# A nanobody against a DUF551 protein: acidic loops beside an oily strand

How does a binder grip an oily patch bordered by negative charge? That is the problem posed by this site on a DUF551 domain-containing protein from Eikenella corrodens. A strand carrying methionine, histidine and tyrosine lies among loops rich in aspartate and glutamate. Covering the nonpolar groups releases water, but any acid buried along the way needs a new partner.

Target sequence: MTPEGIERERRAFESWYSRAYLPAAAHGRTFSKYQAGTYRLQHVQDAWQAWQARAAQSEWISVEDRLPEYKNDREQFLIMCQWKREPKTYFYKTSRLLKMLDHIYFDSEPCGADVIYWQPLPAPPTTNPAA

Starting nanobody: QVQLVESGGGLAQAGGSLRLSCAASGRTSSISLMAWFRQPPGKEREFVAAGRWSDGSTYYADSVKGRFTISRDNAKNTVYLQMNSLKPEDTAVYYCAAFRKPRDSGNGYLAYWGQGTQVTVSS

Folding the sequences together gives this model.
């Protein structure tokens, strides 16, 4: 995400936060930050980090632009596939990257569809704390 | 965007030969490499052979070196797999694959697959 994209997300977050949490007691320093850009109030910083994690999960990346970096054959991604015979119809699945020679590619099953977009898998929900 | 059609599979006896063909159509001008993979019964798909379009380099899995030859016909956008000295362990569904490079991917490639063609080698 570019610096401009981060700043756009920050404005959206602060707007949402103000609507959700400030109507009872507006505080002029709610969004004050340290010089490095970290919010001074920890609960605001925590909410911002959660907002960024959710926003990052919603961004689809075109396979025509780039594929993910290969790290291993177990890392999984969410992919959007387009049917060859019905190009207006799409489906979603998980996939991994495989390596053949110096070629890295999505492990798509031989089928009538092409991968068109991908994104990292979202972080799992908060895991069972008793486990 | 790239369609691949395999043909030439069938039944062969051990020591025999088969020739597979894979015709590519659609967005073929950006294909950088074509390859053959196979999936033996109950096993994962495995690499067999590849041909690079830019310089004609060929690559083979150790299990097929000296027995299989990949070649191509640039005028027809077709690659071939000549399979000689066939063994029962060569029995598999053979898939053609084409790899096309996106704009800005480093070593990442878009893989397109054919429907597969069955090769059965009896002892």
């Amino acid at each position: 995400m570019t610096p401009e994209g981060i700043e756009r997300e920050r404005r959206a977050f602060e707007s949402w936060y103000s609507r959700a949490y400030l109507p009872a007691a507006a505080h002029g320093r709610t969004f004050s930050k340290y010089q490095a850009g970290t919010y001074r109030l920890q609960h605001v910083q925590d909410a911002w980090q959660a907002w960024q994690a959710r926003a990052a999960q919603s961004e689809w990346i075109s396979v025509e632009d780039r594929l993910p970096e290969y790290k291993n054959d177990r890392e999984q991604f969410l992919i959007m596939c387009q049917w060859k015979r019905e190009p207006k119809t799409y489906f979603y699945k998980t996939s991994r990257l495989l390596k053949m020679l110096d070629h890295i590619y999505f492990d798509s099953e031989p089928c009538g569809a092409d991968v068109i977009y991908w994104q990292p898998l979202p972080a799992p929900p908060t895991t069972n704390p008793a486990a | 965007q790239v369609q691949l059609v395999e043909s030439g599979g069938g039944l062969a006896q051990a020591g025999g030969s088969l020739r597979l063909s894979c015709a590519a159509s659609g967005r073929t001008s950006s294909i950088s490499l074509m390859a053959w993979f196979r999936q033996p019964p109950g096993k994962e798909r495995e690499f067999v052979a590849a041909g690079r379009w830019s310089d004609g380099s060929t690559y083979y899995a150790d299990s097929v070196k000296g027995r299989f030859t990949i070649s191509r016909d640039n005028a027809k956008n077709t690659v071939y797999l000549q399979m000689n000295s066939l063994k029962p362990e060569d029995t598999a569904v053979y898939y053609c694959a084409a790899f096309r490079k996106p704009r800005d991917s480093g070593n990442g490639y878009l893989a397109y697959w054919g429907q597969g063609t069955q090769v059965t080698v009896s002892s």

Numbering runs sequentially along each chain, without an antibody scheme. Structures here are computed, as is every verdict on whether binding rises, falls or holds; nothing is measured.

All edits are in the binder, and each variant is compared with the working design, the best one so far. At the start, the binder's CDR3 loop reaches across target V63, E64 and D65 and the strand around target H103 and Y105. CDR1, CDR2 and the framework add contacts alongside.

## CDR3, CDR1 and the acidic loop

Problem: After N107T/L110Y/A111N, all in CDR3, how well does this nanobody bind?

Solution: Probably less well, so the starting design stays. T107 gives up the backbone hydrogen bond and packing that N107 has with target I104. Y110 reaches target E64 as well as V63, and N111 still rests on target Y105. Nearby, binder R103 loses its backbone bond to target E64 and its salt bridge to D65. The loop may be seated less well, but no single edit can be blamed.

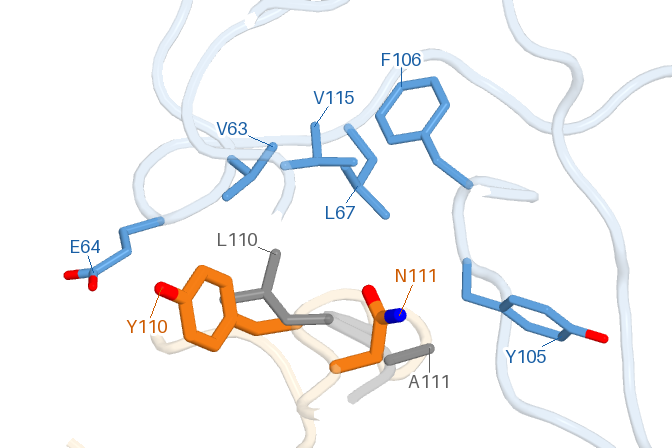
L110Y and A111N near target V63, E64 and Y105, with old side chains in gray, new ones in orange and target residues in blue. Only one of the repeated predictions is pictured each time, with dashes for its possible hydrogen bonds; some don't hold up in repeat predictions, and the text doesn't count them.

Problem: Does R27A, in CDR1, strengthen binding?

Solution: No, predicted binding stays about the same, and R27 is kept. The arginine forms a salt bridge with target E64, while alanine makes no lasting contact. Binder R100 also pairs with that glutamate, which may make R27 dispensable.

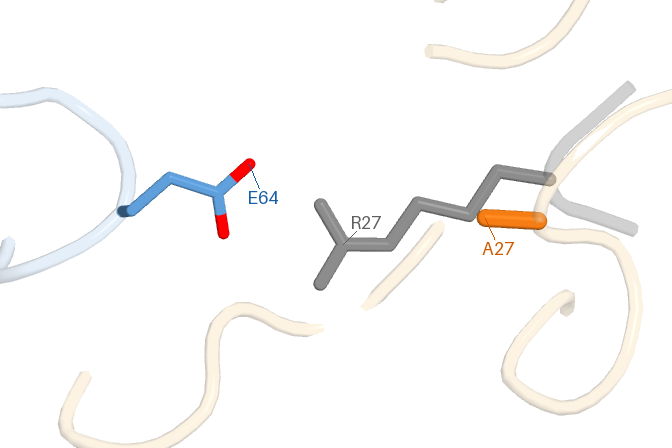
R27A beside target E64.

Problem: Which way does L110W, in CDR3, shift affinity?

Solution: Sharply downward in the prediction, so leucine stays. L110 packs against target V63, but with tryptophan the model finds no reliable placement for the binder. There are no new contacts to interpret, though a large, rigid ring may simply not fit here.

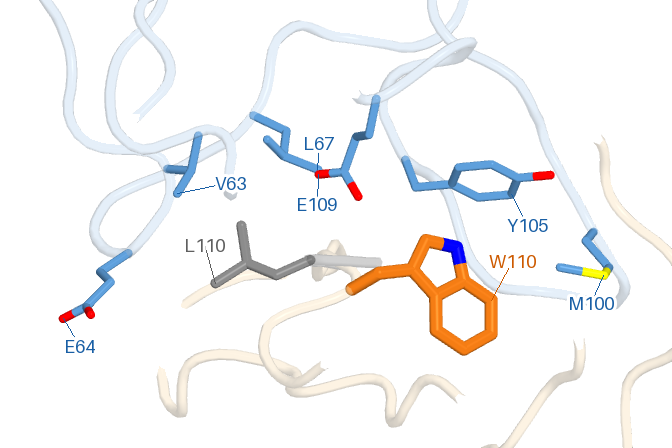
L110W with target V63, E64, L67 and Y105 among its surroundings.

Problem: How well does the nanobody bind with D104G in CDR3?

Solution: Probably better, and this becomes the working design. D104 makes a backbone-to-backbone hydrogen bond with target D65; G104 makes one with E64 instead. Binder R103 gains a backbone bond to target E64 but loses its D65 salt bridge, and binder N107 releases target I104. Removing a negative charge beside an acidic loop plausibly relieves repulsion, and glycine's flexibility may help the turn settle.

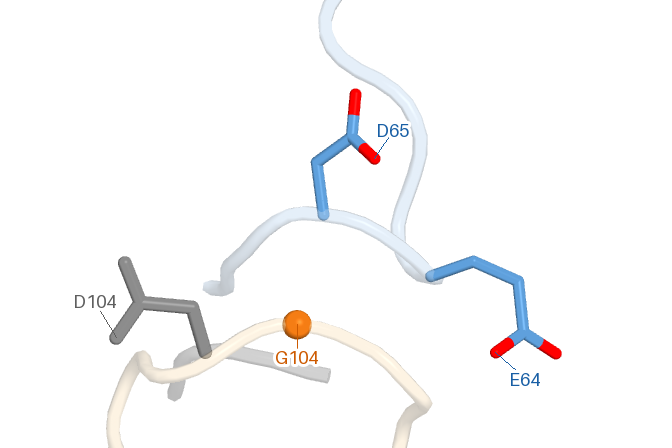
D104G beside target E64 and D65.

## CDR2 and the contacts along the central strand

Problem: Is binding any stronger with W53S, in CDR2?

Solution: No, it is expected to stay about level, and the edit is not adopted. Neither tryptophan nor serine holds a steady contact with the target. Even a large change in size can matter little in such a position.

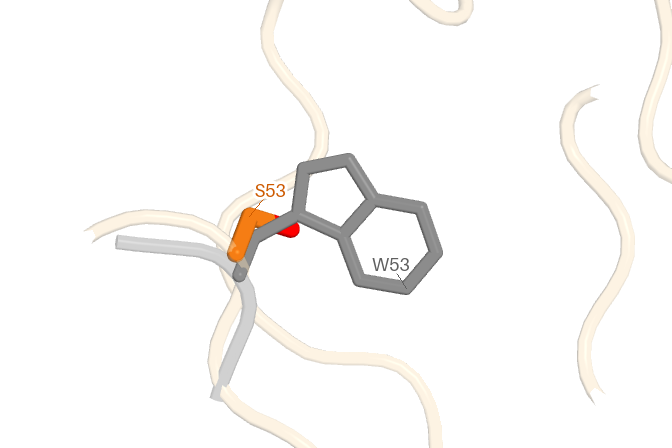
W53S, with no target residue close enough to be drawn.

Problem: In which direction does F99V, at the start of CDR3, move affinity?

Solution: Affinity likely drops, so F99 remains. Its ring spans target M100, H103 and Y105, whereas valine reaches M100 and H103 but misses Y105. Framework packing on target M100 and P110 also slips. The broad ring appears to cover this strand in a way the short, branched side chain cannot.

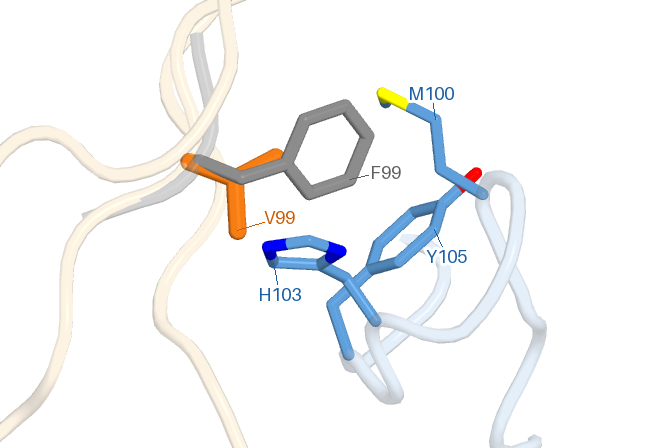
F99V against target M100, H103 and Y105.

Problem: After S32T, in CDR1, how well does the binder hold?

Solution: Probably about as well as before, and serine stays. Both side chains carry a hydroxyl, and both residues hydrogen-bond to target H103. Threonine's extra methyl brings no evident benefit.

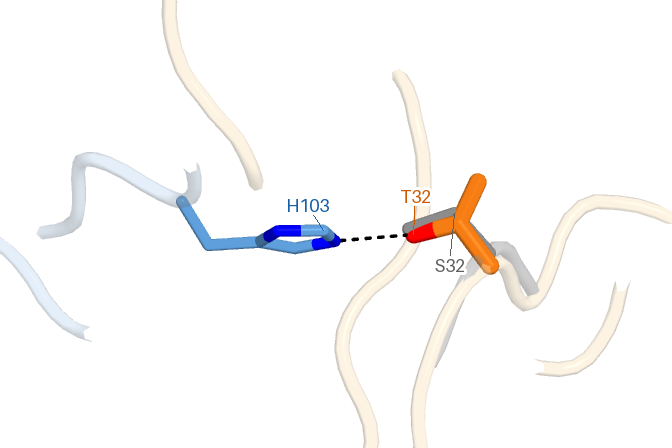
S32T beside target H103.

Problem: Does A111L, in CDR3, tighten binding?

Solution: Yes, binding is predicted to strengthen, and L111 joins G104 in the working design. Alanine already touches target Y105, and leucine offers that ring more nonpolar surface, which likely explains some of the gain. Elsewhere, binder S32 now packs on target H103, binder L33 reaches target L101, and framework R45 forms a salt bridge with target E109.

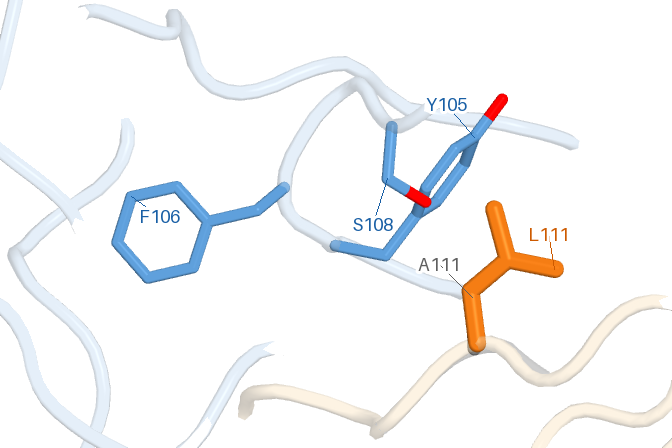
A111L near target Y105, F106 and S108.

## CDR3 at the target's carboxylates

Problem: What does R100F, in CDR3, do to affinity?

Solution: Predicted affinity falls steeply, and R100 is retained. Arginine forms a salt bridge with target E64, which phenylalanine only grazes. Backbone bonds from binder R103 and G104 to that glutamate also disappear. Unlike R27, this arginine seems to be an essential partner for the acid, and it may hold the neighbouring turn in place.

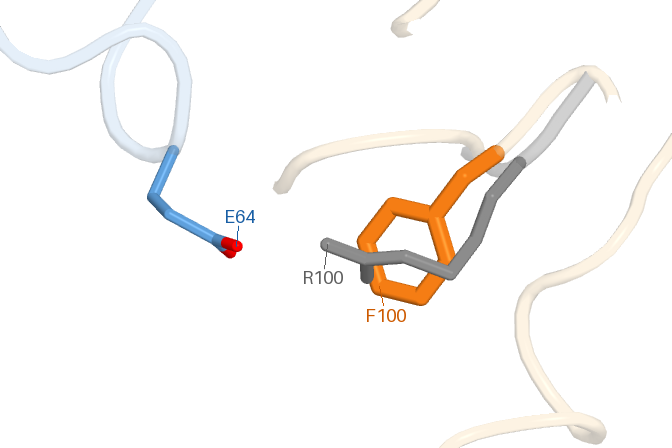
R100F beside target E64.

Problem: With R103I in CDR3, how well does the nanobody bind?

Solution: Probably much as before, so R103 stays. In the working design this arginine bonds to target E64 through the backbone. Isoleucine preserves that bonding and adds a backbone-to-backbone link and some packing on E64. A contact that depends on the main chain can survive the loss of a side-chain charge.

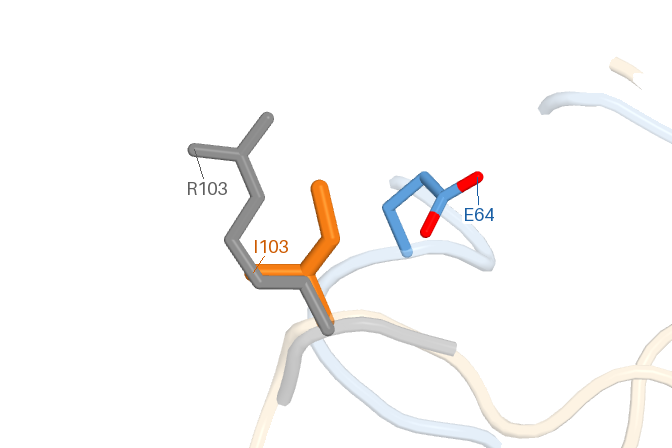
R103I beside target E64.

Problem: Does G104H, in CDR3, improve binding?

Solution: No, computed binding is about unchanged, and glycine is kept. Histidine only brushes target E64 and D65, and the backbone bond to E64 goes, as does one from binder R103. So neither glycine nor those bonds seem indispensable. This suggests that D104G helps largely by removing the acid.

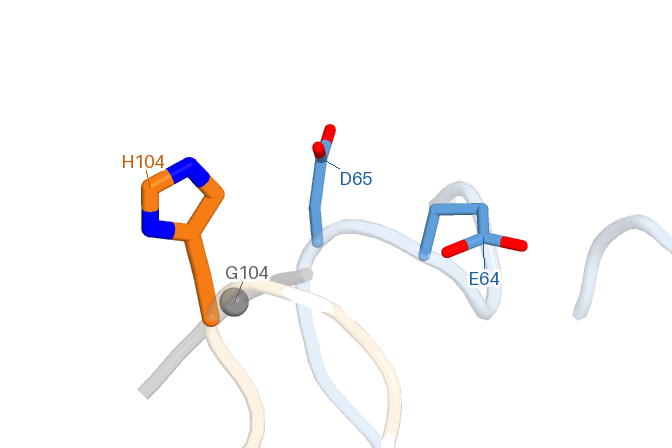
G104H near target E64 and D65.

Problem: Which way does affinity move with Y112R, at the end of CDR3?

Solution: Far downward, by prediction, so Y112 stays. Tyrosine packs against target D114, and arginine makes a salt bridge with it. But the whole binder shifts, losing the packing of its S32 on target H103 and its L33 on target L101, along with the bridge from its R45 to target E109. The new charge pair apparently cannot repay the disturbed fit.

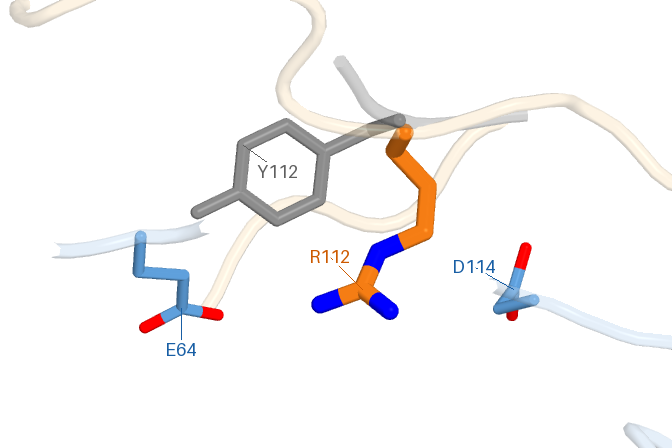
Y112R near target E64 and D114, with the old binder laid onto the new pose.

Problem: After S105N, in CDR3, how good is binding?

Solution: Likely about the same, and the edit is set aside. Serine and asparagine both merely skim target D65, so this exchange of small polar groups has little to act on.

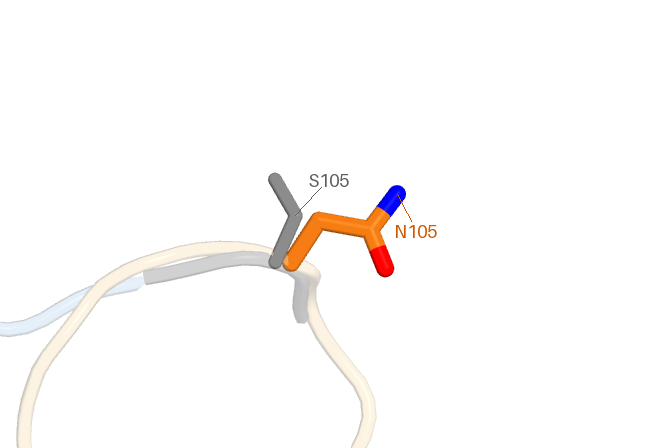
S105N, with no target residue near enough to be drawn.

## Across CDR1 and CDR3

Problem: Does S30G/S105G/L110I, spanning CDR1 and CDR3, strengthen binding?

Solution: Yes, the prediction improves, and all three edits enter the working design. Position 30 has no steady target contact before or after. G105 lightly touches target R66 as well as D65. I110 keeps leucine's packing on target V63 and extends it to E64, while binder L33 loses target M100. Isoleucine's shape may fit better, or the glycines may ease the loops; the variant cannot separate these effects.

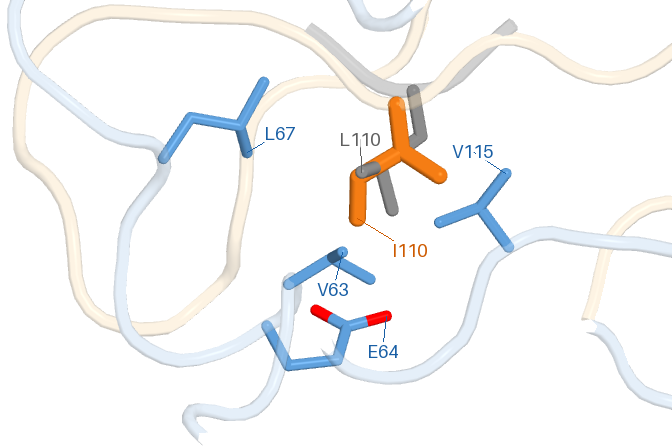
L110I among target V63, E64, L67 and V115.

Problem: In which direction does G104D, in CDR3, shift affinity?

Solution: Strongly downward in the model, so G104 remains. The backbone bond moves from target E64 back to D65. Binder R103 loses a bond to target E64, and binder Y112 comes off target D114. Aspartate is thus disfavored here in two backgrounds, consistent with repulsion from the acidic loop.

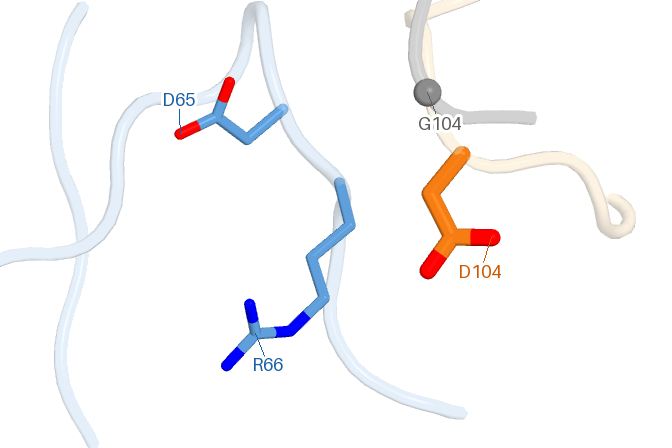
G104D near target D65 and R66, with the old binder superposed on the new pose.

Problem: How well does the nanobody bind after Y112N, in CDR3?

Solution: Probably less well, and tyrosine is kept. Asparagine still packs on target D114 and adds a hydrogen bond to it, but framework R45 and Y95 lose their packing on target P110. Both arginine and asparagine offer D114 a polar partner and fare worse, suggesting that the ring's shape matters more for seating the binder.

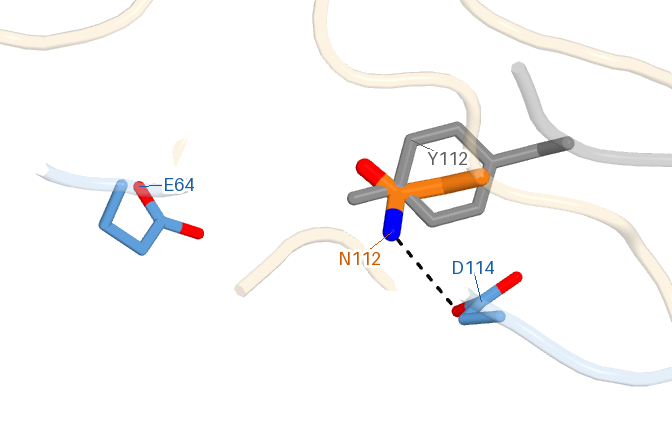
Y112N near target E64 and D114.

Problem: Does R103K/G104R/I110V, all in CDR3, make binding stronger?

Solution: No, predicted binding weakens, and none of these edits is adopted. K103 keeps a backbone link to target E64 but moves its packing to D65. R104 trades glycine's backbone bond with target E64 for one with D65 and forms a salt bridge there, yet sits near the like charge of target R66. V110 still packs on target V63 and E64, while framework R45 loses target S108, E109 and P110. Repulsion from R66 is one possible cost, but no edit is isolated.

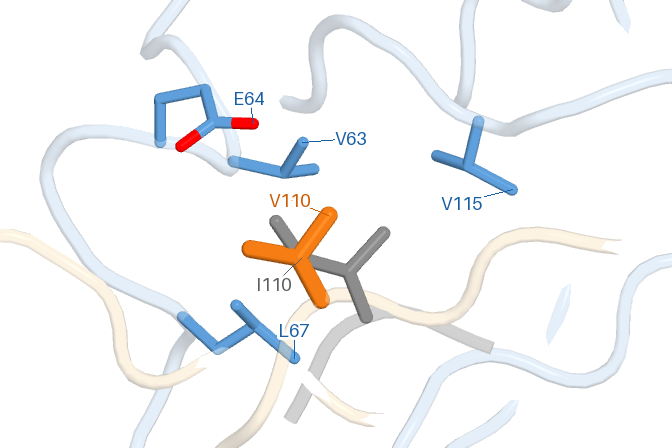
I110V among target V63, E64, L67 and V115.

Problem: Which way does S32T, in CDR1, move affinity in the present working design?

Solution: Likely neither way, and S32 stays. Threonine keeps the hydrogen bond to target H103, though not serine's packing against it. As before, either hydroxyl seems to serve.

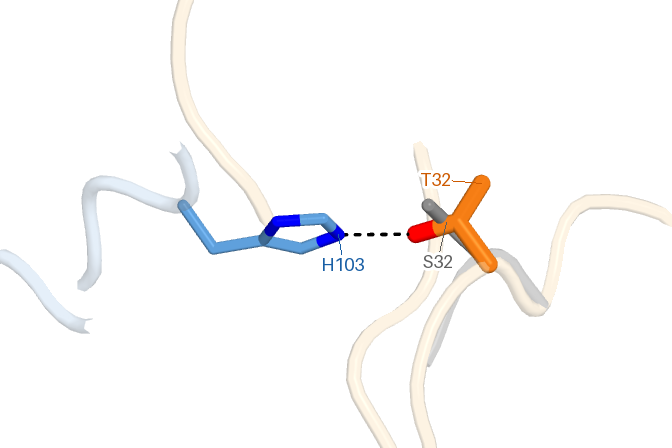
S32T next to target H103.

## The whole interface

The best design carries S30G/D104G/S105G/L110I/A111L. It is predicted to bind far better than the starting nanobody, and its interface is modelled with confidence.

Best design: QVQLVESGGGLAQAGGSLRLSCAASGRTSGISLMAWFRQPPGKEREFVAAGRWSDGSTYYADSVKGRFTISRDNAKNTVYLQMNSLKPEDTAVYYCAAFRKPRGGGNGYILYWGQGTQVTVSS

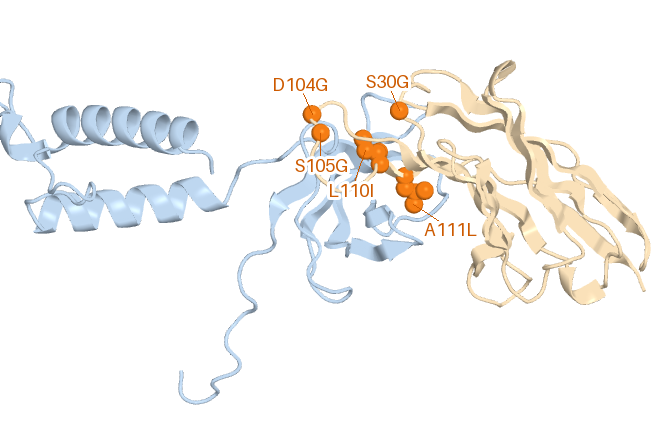
The final complex, with the target in pale blue, the binder in pale orange and side chains that differ from the start as orange spheres.

## What this target wants

Along the target's central strand, the predictions favor broad nonpolar cover: an aromatic ring at binder position 99 across target M100, H103 and Y105, and leucine rather than alanine at 111 against Y105. Binder L33, F37, F47 and Y59 cover target M100 and L101, and serine or threonine at 32 bonds to target H103. Binder R52 pairs with target D102, Y109 bonds to the backbone of target I104, and R45, Y95 and W113 hold the target's loop from S108 to P110, though none of these is tested by an edit.

At the acidic loop, the predictions favor arginine at binder position 100 for target E64, glycine or histidine at 104, and leucine or isoleucine at 110 against target V63. Beside target D114, they favor tyrosine at 112. Binder positions 27, 53, 103 and 105 tolerate the single edits tried.

The changes to avoid, by these predictions, are aspartate at 104, tryptophan at 110, a shrunken side chain at 99, and the loss of R100 or Y112. An added salt bridge or hydrogen bond is no assurance of a gain, particularly when the rest of the interface moves with it.